Nanobody designs against an archaeal TIGR00295 family protein

The target, a TIGR00295 family protein from Archaea: MKLKTHLQKLLTQHNCSKSVIRHSAAVADRALEIAKNFSVPIDATLVFTGAMLHDIGRGETHGLEHFISSARIVRKEGFSEDVARIVERHIGAGITAEEAGALGLPPQDYIAETPEEIVVSYADNLTSGTKRLTFDEARTRFVKRLGSSHPALSRLDAQHRQIHGWSKKS

The starting nanobody, numbered sequentially along the chain rather than by an antibody scheme: QVQLVESGGGLVRPGGSLRLSCAASGSSISTYIMGWYRQAPGKQRELVARILKGDRKSYADSVKGRFTISRDNAKNAVYLQMNSLKPEDTAVYYCNALPVKGTGPFYWGQGTQVTVSS

Predicted starting complex, target first:
């Protein structure tokens, strides 16, 4: 069984809708395309797996806490901690321990750190359903949702700079 | 601004051990994600291990349980302890410094050869 087919079957087994499965595939494709242009070697299988599974928790909840559900599910299914970290840190441009506590979530940092974690989070932010957004479009959506002074905007901008800094120059 | 020099490579029999060192100069390694990569003849360079802030470590599946990355910020050095070596581990091993913030450059060492052969 090919890896993609296996992961899509797993998403179905965890009650993910067809739209969640299609979104996850779109994010995985975009994350690999972006990472292919990196000047530093990355773990492409890790990127693909993390991206395909990032929303697996949406089979349980569509709320913000789905990333916590995603991490629990991938750990229970026997995936590596590297995969669990990607799915746990994919939401928006990350959530600090203080922000998590204020939201009633376990008070720890949920911020992407490695190239693999950041590229999955970044690709997800730039994908609406299966539609690819420009960075400016994605940023506009963050402003509408969170307000123009929300700290997550600075983190989103930092992800954008990191991705460009890791990318080969034309 | 950062120079990286690898050492500790050599010829070893299958099942043996080697310890690689990466000495850094020019800037503190504490502000970088430090990593070991390897390139076998005719293959692309691949990730072996990384060490992040707080000494969080990650490993390629092919080396988990056999290799250990560590760092000593006071000596500005990173190490790779390689145990249970296999012929498949034969490669040039490179140290890399990846900036944690911003768009600063990547830094690569010149590499050290590891050969695992009977």
């Amino acid at each position: 069984m090919k890896l993609k087919t296996h992961l899509q079957k797993l998403l179905t087994q965890h009650n993910c809708s067809k739209s969640v499965i299609r979104h996850s595939a779109a994010v995985a494709d975009r994350a690999l395309e972006i990472a292919k242009n990196f000047s530093v070697p990355i773990d492409a299988t890790l990127v693909f797996t993390g991206a395909m599974l990032h929303d697996i928790g949406r089979g349980e909840t569509h709320g913000l806490e789905h990333f916590i559900s995603s991490a629990r599910i991938v750990r229970k299914e026997g995936f590596s901690e590297d995969v669990a970290r990607i799915v746990e840190r994919h939401i928006g441009a990350g959530i600090t321990a203080e922000e998590a506590g204020a939201l009633g979530l376990p008070p720890q940092d949920y911020i992407a750190e490695t190239p693999e974690e950041i590229v999955v989070s970044y690709a997800d932010n730039l994908t609406s359903g299966t539609k690819r957004l420009t960075f400016d479009e994605a940023r506009t959506r963050f402003v509408k949702r969170l307000g123009s002074s929300h700290p997550a905007l600075s983190r989103l901008d930092a992800q954008h700079r990191q991705i460009h800094g890791w990318s080969k120059k034309s | 601004q950062v120079q990286l020099v690898e050492s500790g490579g050599g010829l070893v029999r299958p099942g043996g051990s080697l310890r690689l060192s990466c000495a850094a100069s020019g800037s503190s390694i504490s502000t970088y994600i430090m990593g070991w990569y390897r390139q076998a003849p005719g293959k692309q360079r691949e990730l072996v291990a990384r060490i992040l802030k707080g000494d969080r470590k990650s490993y390629a599946d092919s080396v988990k349980g056999r290799f250990t990355i560590s760092r000593d910020n006071a000596k500005n050095a990173v190490y790779l302890q390689m145990n249970s070596l296999k012929p498949e581990d034969t490669a040039v091993y490179y140290c890399n410094a990846l900036p944690v913030k911003g768009t600063g450059p990547f830094y690569w060492g010149q590499g050290t050869q590891v050969t695992v052969s009977s």

All structures and binding effects described here were computed, and none was measured.

1. Relative to the starting nanobody, the design with I33R, R56E and S58D was predicted to bind far worse. It could not be placed reliably on the target. In the parent, R56 in CDR2 formed a salt bridge with target E113 while lying against the like-charged target R85, and I33 and S58 only grazed target E113 and D82, respectively. Putting carboxylates near E113 and D82 may have been repulsive, but the three substitutions could not be judged separately. The starting sequence remained the parent.

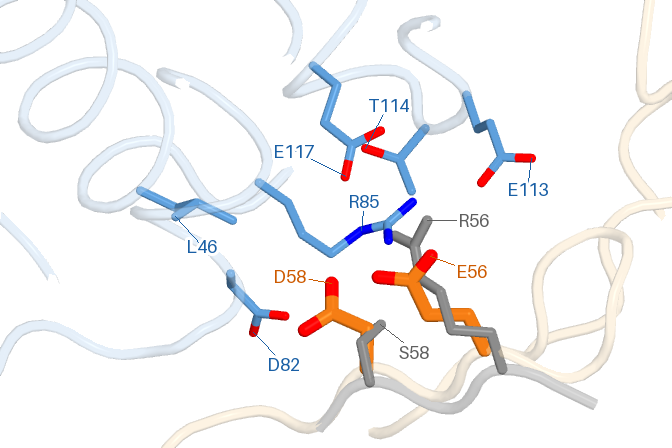
R56E and S58D laid onto the parent's pose near target D82, R85 and E113, with old side chains gray, new ones orange and target residues blue. The close-ups each come from a single predicted structure, whose polar contacts are dashed; the text goes by what most predictions agree on, which may be fewer bonds.

2. The next design carried R56Y, L98M and F106S, and predicted binding was enhanced. Y56 gave up the salt bridge to target E113, but it also removed a positive charge from beside target R85. It rested against target E81 and R85 and hydrogen-bonded to the side chain and backbone of target D82. In CDR3, M98 kept the leucine's contact with target P115 and also reached target V40 and W166, which S106 had largely vacated, while framework W108 picked up V40 too. The better polar fit at 56 and the reach of the flexible methionine were both plausible contributors. This design became the parent.

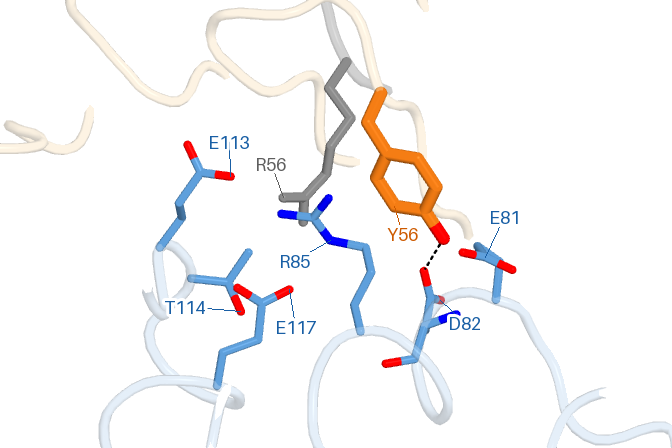
R56Y with target E81, D82, R85 and E113.

3. For this binder, V100N with K101L was predicted to be roughly neutral. Both original CDR3 residues had only brushed target Q162. L101 now lay against target E113, N100 skimmed the same residue, and the backbone of binder G102 hydrogen-bonded to Q162, but binder W108 lost target V40. The gains and the loss may have cancelled, and the parent was kept.

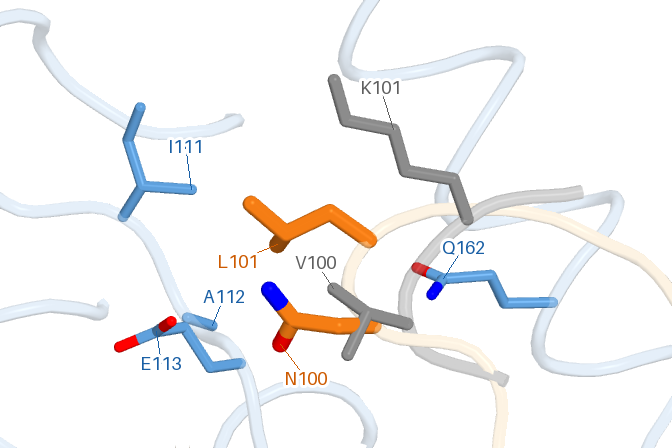
V100N and K101L with target E113 and Q162.

4. Compared with the parent, V100P was predicted to bind better. The proline made the same glancing contact with target Q162 as the valine, so the contacts did not explain the gain. The substitution was carried forward.

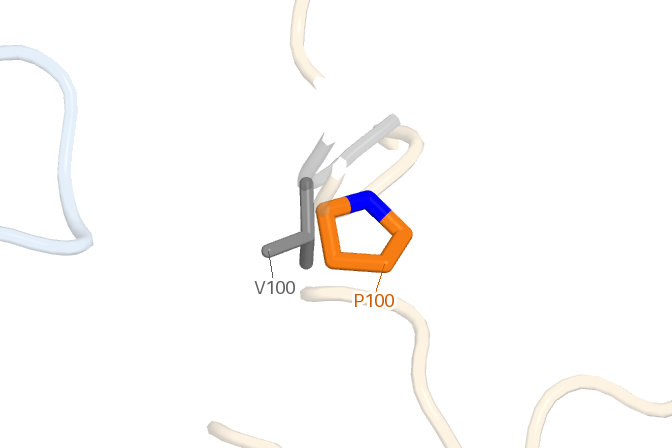
V100P, with no target residue close enough to be drawn.

5. P100Y and P105E were then examined together, and they improved predicted binding. Y100 settled against target E113, and E105 lightly touched target W166, where the proline had made no lasting contact. In CDR2, K53 gained a salt bridge to E113, while L52 lost contact with that residue and R50 with target P115. An aromatic ring beside the glutamate and a lysine to pair with its charge may have outweighed those losses, although neither substitution could be credited alone. Both went into the new parent.

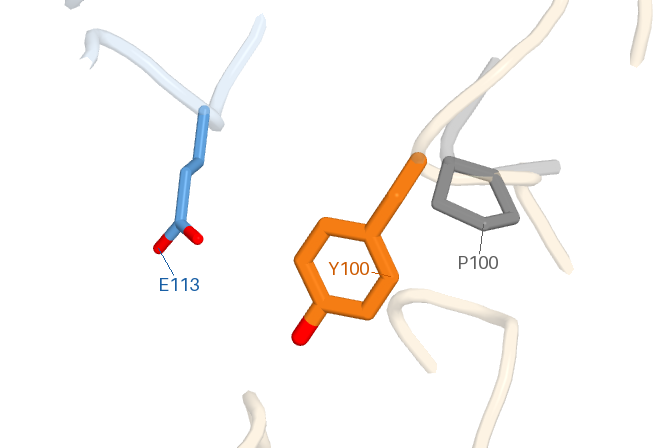
P100Y beside target E113.

6. The combination of L52I, G102E and G104Y was predicted to hinder binding severely, and no dependable complex emerged. L52 had rested on target T114, while the two CDR3 glycines had skimmed the target helix, G102 at Q162 and G104 at Q162, G165 and W166. Large side chains may not have fitted so near the helix, or the β-branched isoleucine may have sat poorly on T114. The parent was unchanged.

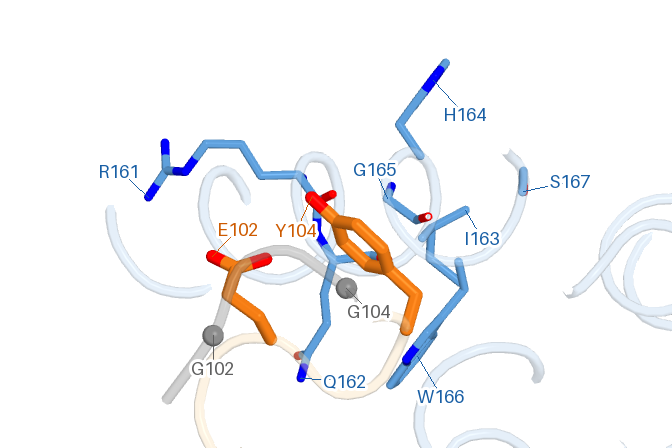
G102E and G104Y laid onto the parent's pose, with target R161, Q162, G165 and W166.

7. Against the same parent, L52H with S106E was expected to bind far worse. The binding mode was too uncertain to read new contacts from. Histidine put a polar ring in place of the leucine on target T114, and glutamate added a charge where S106 had no persistent contact. Either could have been responsible, and neither was kept.

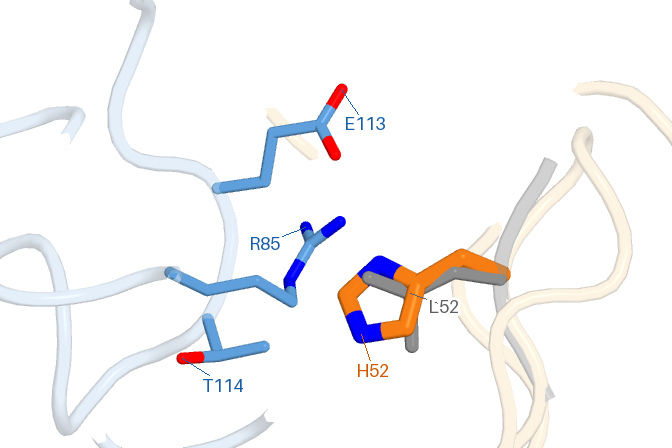
L52H laid onto the parent's pose, with target R85, E113 and T114.

8. The following design paired L52S with T103W, and predicted binding was greatly diminished. Again the complex was poorly defined. Serine would have removed most of the nonpolar surface that L52 offered target T114, while tryptophan added a large ring where T103 had only grazed target R161, Q162 and G165. Lost packing and crowding were both possible causes, and the parent stood.

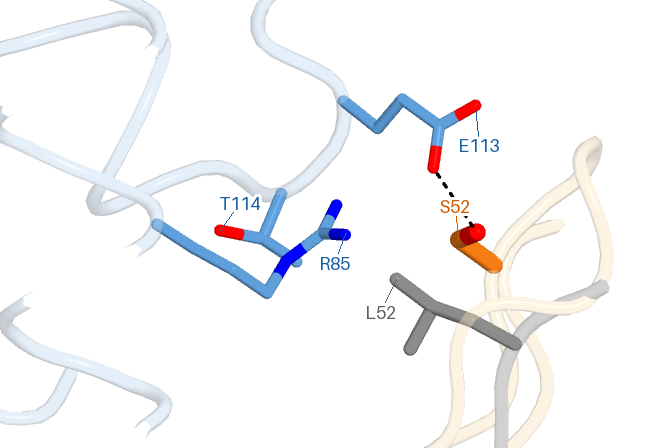
L52S with target R85, E113 and T114.

9. In this binder, I33M with L52E was expected to hinder binding greatly. M33 in CDR1 pressed against target T114 and P115, more contact than the isoleucine had made. E52 left T114 and formed a salt bridge with target R85, but it also lay near the like-charged target E113. Binder K53 lost its salt bridge to E113, and binder R50 its hydrogen bond to the backbone of target P41. The new contacts apparently did not make up for the established ones, and the design was dropped.

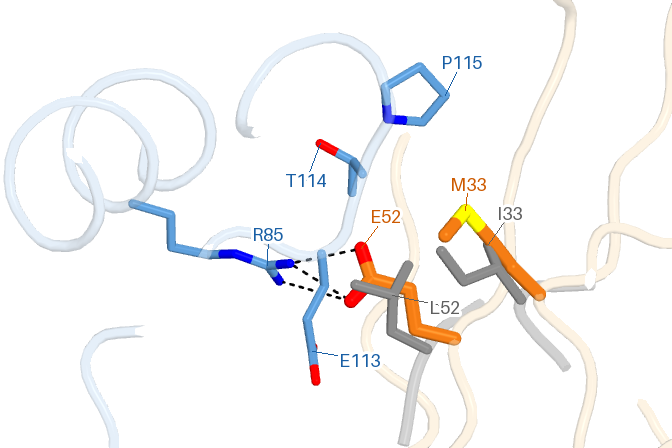
I33M and L52E with target R85, E113, T114 and P115.

10. Relative to the parent, I33Y alone was computed to bind far worse. The isoleucine had sat at the fringe of target E113 and T114, whereas the tyrosine lay firmly against E113. Binder Y100 lost its own contact there, and binder R50 again lost its hydrogen bond to target P41. This suggested that a larger residue at 33 gained contact at the expense of its neighbors, which would also fit the methionine design. I33 was retained.

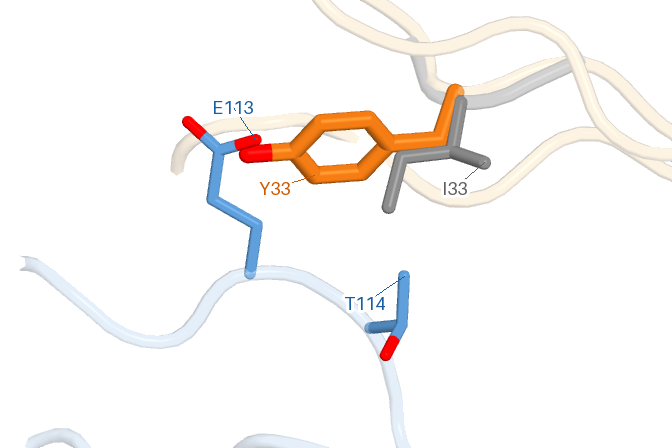
I33Y with target E113 and T114.

11. S58A, T103S and G104I were tested as a set, and computed binding fell sharply. No trustworthy pose was found. The first two were modest trims at light contacts, S58 with target D82 and T103 with target R161, Q162 and G165. G104I was the most drastic chemically, putting a branched side chain where glycine had approached the helix, so it was a reasonable but unproven suspect. The parent was kept.

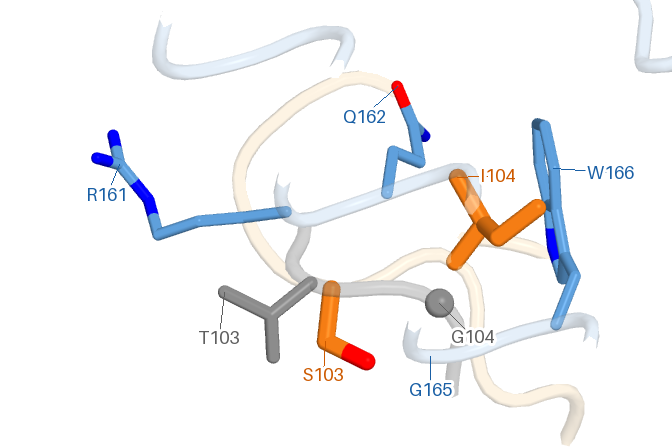
T103S and G104I laid onto the parent's pose, with target R161, Q162, G165 and W166.

12. On its own, Y56M was predicted to hinder binding severely. Methionine still lay along target R85, but the contact with target E81 and the hydrogen bonds to target D82 were gone. Nonpolar contact with the arginine therefore seemed insufficient at a site where tyrosine had supplied both a flat ring and a hydroxyl. Y56 stayed.

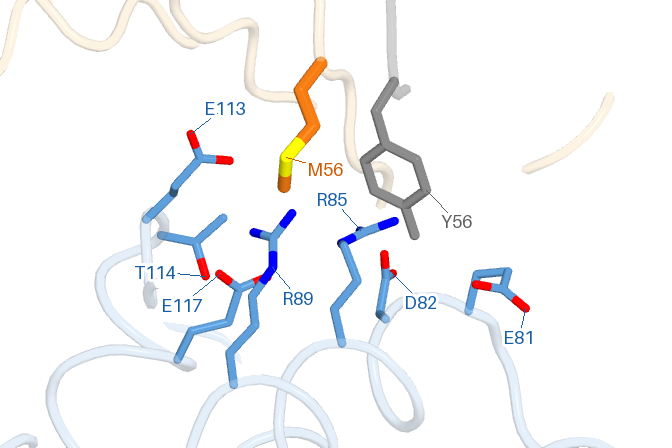
Y56M with target E81, D82 and R85.

13. Compared with the parent, S106T was expected to bind about the same. The serine had no stable contact, and the threonine, larger by a methyl group, only just reached target V40 and W166. So marginal a contact appeared to add little, and the serine was retained.

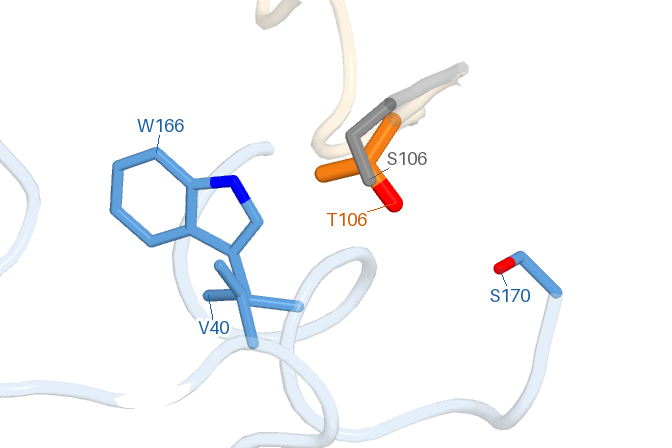
S106T with target V40, W166 and S170.

14. Next, Y56H was examined, and it diminished predicted binding, though less than methionine had. Histidine preserved the ring contacts with target E81 and R85 and a hydrogen bond to the side chain of target D82, and binder R50 regained target P115. The hydrogen bond to the D82 backbone was lost, perhaps because the shorter side chain could not reach it. Among tyrosine, histidine and methionine, predicted binding thus followed how fully D82 was engaged. The parent kept its tyrosine.

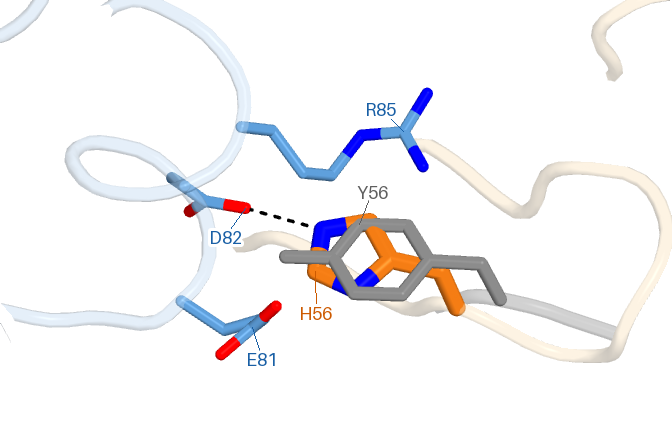
Y56H with target E81, D82 and R85.

15. Together, Y56W, S58E and S106R were predicted to hinder binding greatly, and the nanobody found no well-defined position. Tryptophan was aromatic but lacked the hydroxyl that Y56 could offer target D82, and E58 would have brought a negative charge near that same aspartate. R106 added a long, charged side chain near the nonpolar target V40 and W166. The effects could not be separated, and none of the three was carried forward.

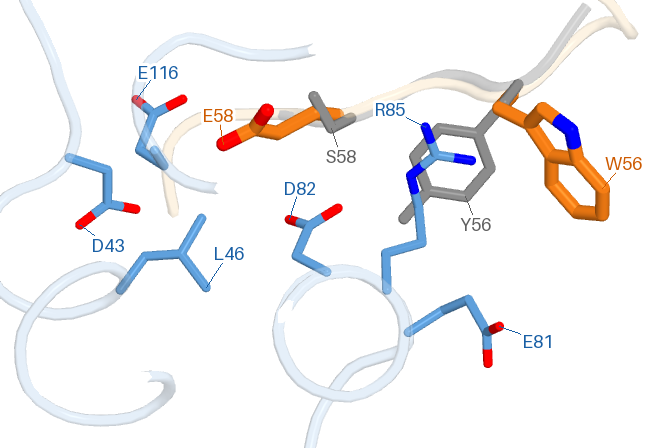
Y56W and S58E laid onto the parent's pose, with target E81, D82 and R85.

16. Relative to the parent, G104P with E105V was predicted to bind far worse. P104 sat more firmly on target Q162 and G165 than the glycine had, while V105 lost the glutamate's faint contact with target W166. These small shifts did not account for so large a drop. Every design that replaced G104 fared badly, hinting that the loop needed glycine's small size or backbone freedom, but each carried other substitutions too. The parent was unchanged.

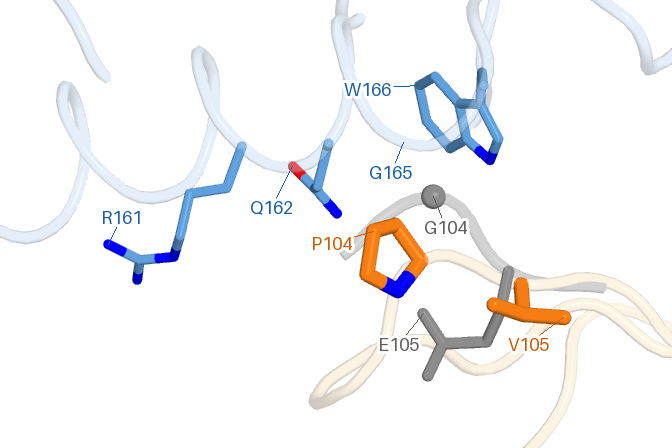
G104P and E105V with target R161, Q162, G165 and W166.

17. This design combined R50G and S58V, and predicted binding was greatly diminished. It gave no credible pose. R50 had hydrogen-bonded to the backbone of target P41 and formed a salt bridge with target E116, and glycine could replace neither side-chain interaction. That seemed a likelier cause than altering the slight contact between S58 and target D82, although R50G was not tested alone. The parent was retained.

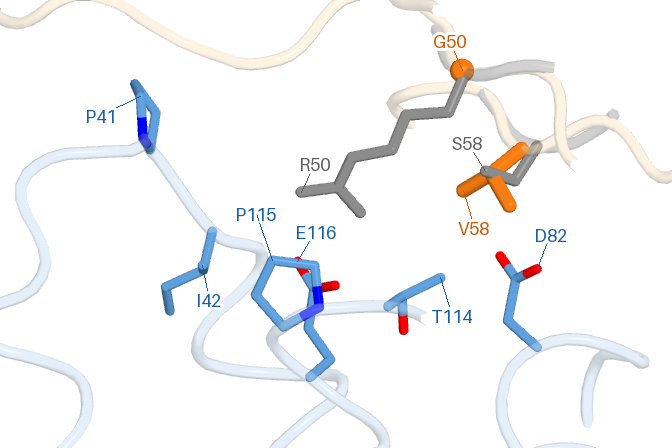
R50G and S58V laid onto the parent's pose, with target P41, D82 and E116.

The best design overall was design 5, which differed from the start by R56Y, L98M, V100Y, P105E and F106S. It was predicted to bind far better than the starting nanobody, with a confidently modelled interface.

Its sequence: QVQLVESGGGLVRPGGSLRLSCAASGSSISTYIMGWYRQAPGKQRELVARILKGDYKSYADSVKGRFTISRDNAKNAVYLQMNSLKPEDTAVYYCNAMPYKGTGESYWGQGTQVTVSS

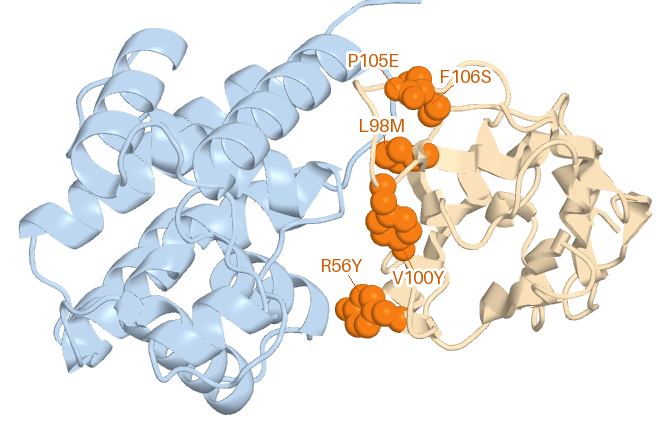
The whole final complex, with the target pale blue, the binder pale orange and the side chains that differ from the start shown as orange spheres.

For this target, the predictions favored nonpolar contact around its V40, P41 and P115, combined with well-placed polar groups at its acidic residues. Framework Y37, R45 and W108 covered target P41, with Y37 also on V40, and a flexible methionine at binder position 98 spanned target P115 and W166. The clearest preference was for tyrosine at 56, with its ring against target E81 and R85 and its hydrogen bonds to target D82. The best design also used arginine at 50 for target E116 and the P41 backbone, leucine at 52 for target T114, and lysine at 53 with tyrosine at 100 for target E113. The support for these was less direct, since none was isolated by a single substitution. Position 106 accepted either serine or threonine.

The predictions argued against enlarging binder position 33 and against giving up hydrogen bonding at 56. More tentatively, they disfavored replacing R50, L52 or G104, adding bulk at 102 or 103, and placing an acidic residue at 52 or 58, near the target's own carboxylates. New contacts were not enough in themselves, and the designs that gained them while losing the bond from R50 to target P41 were predicted to bind far worse.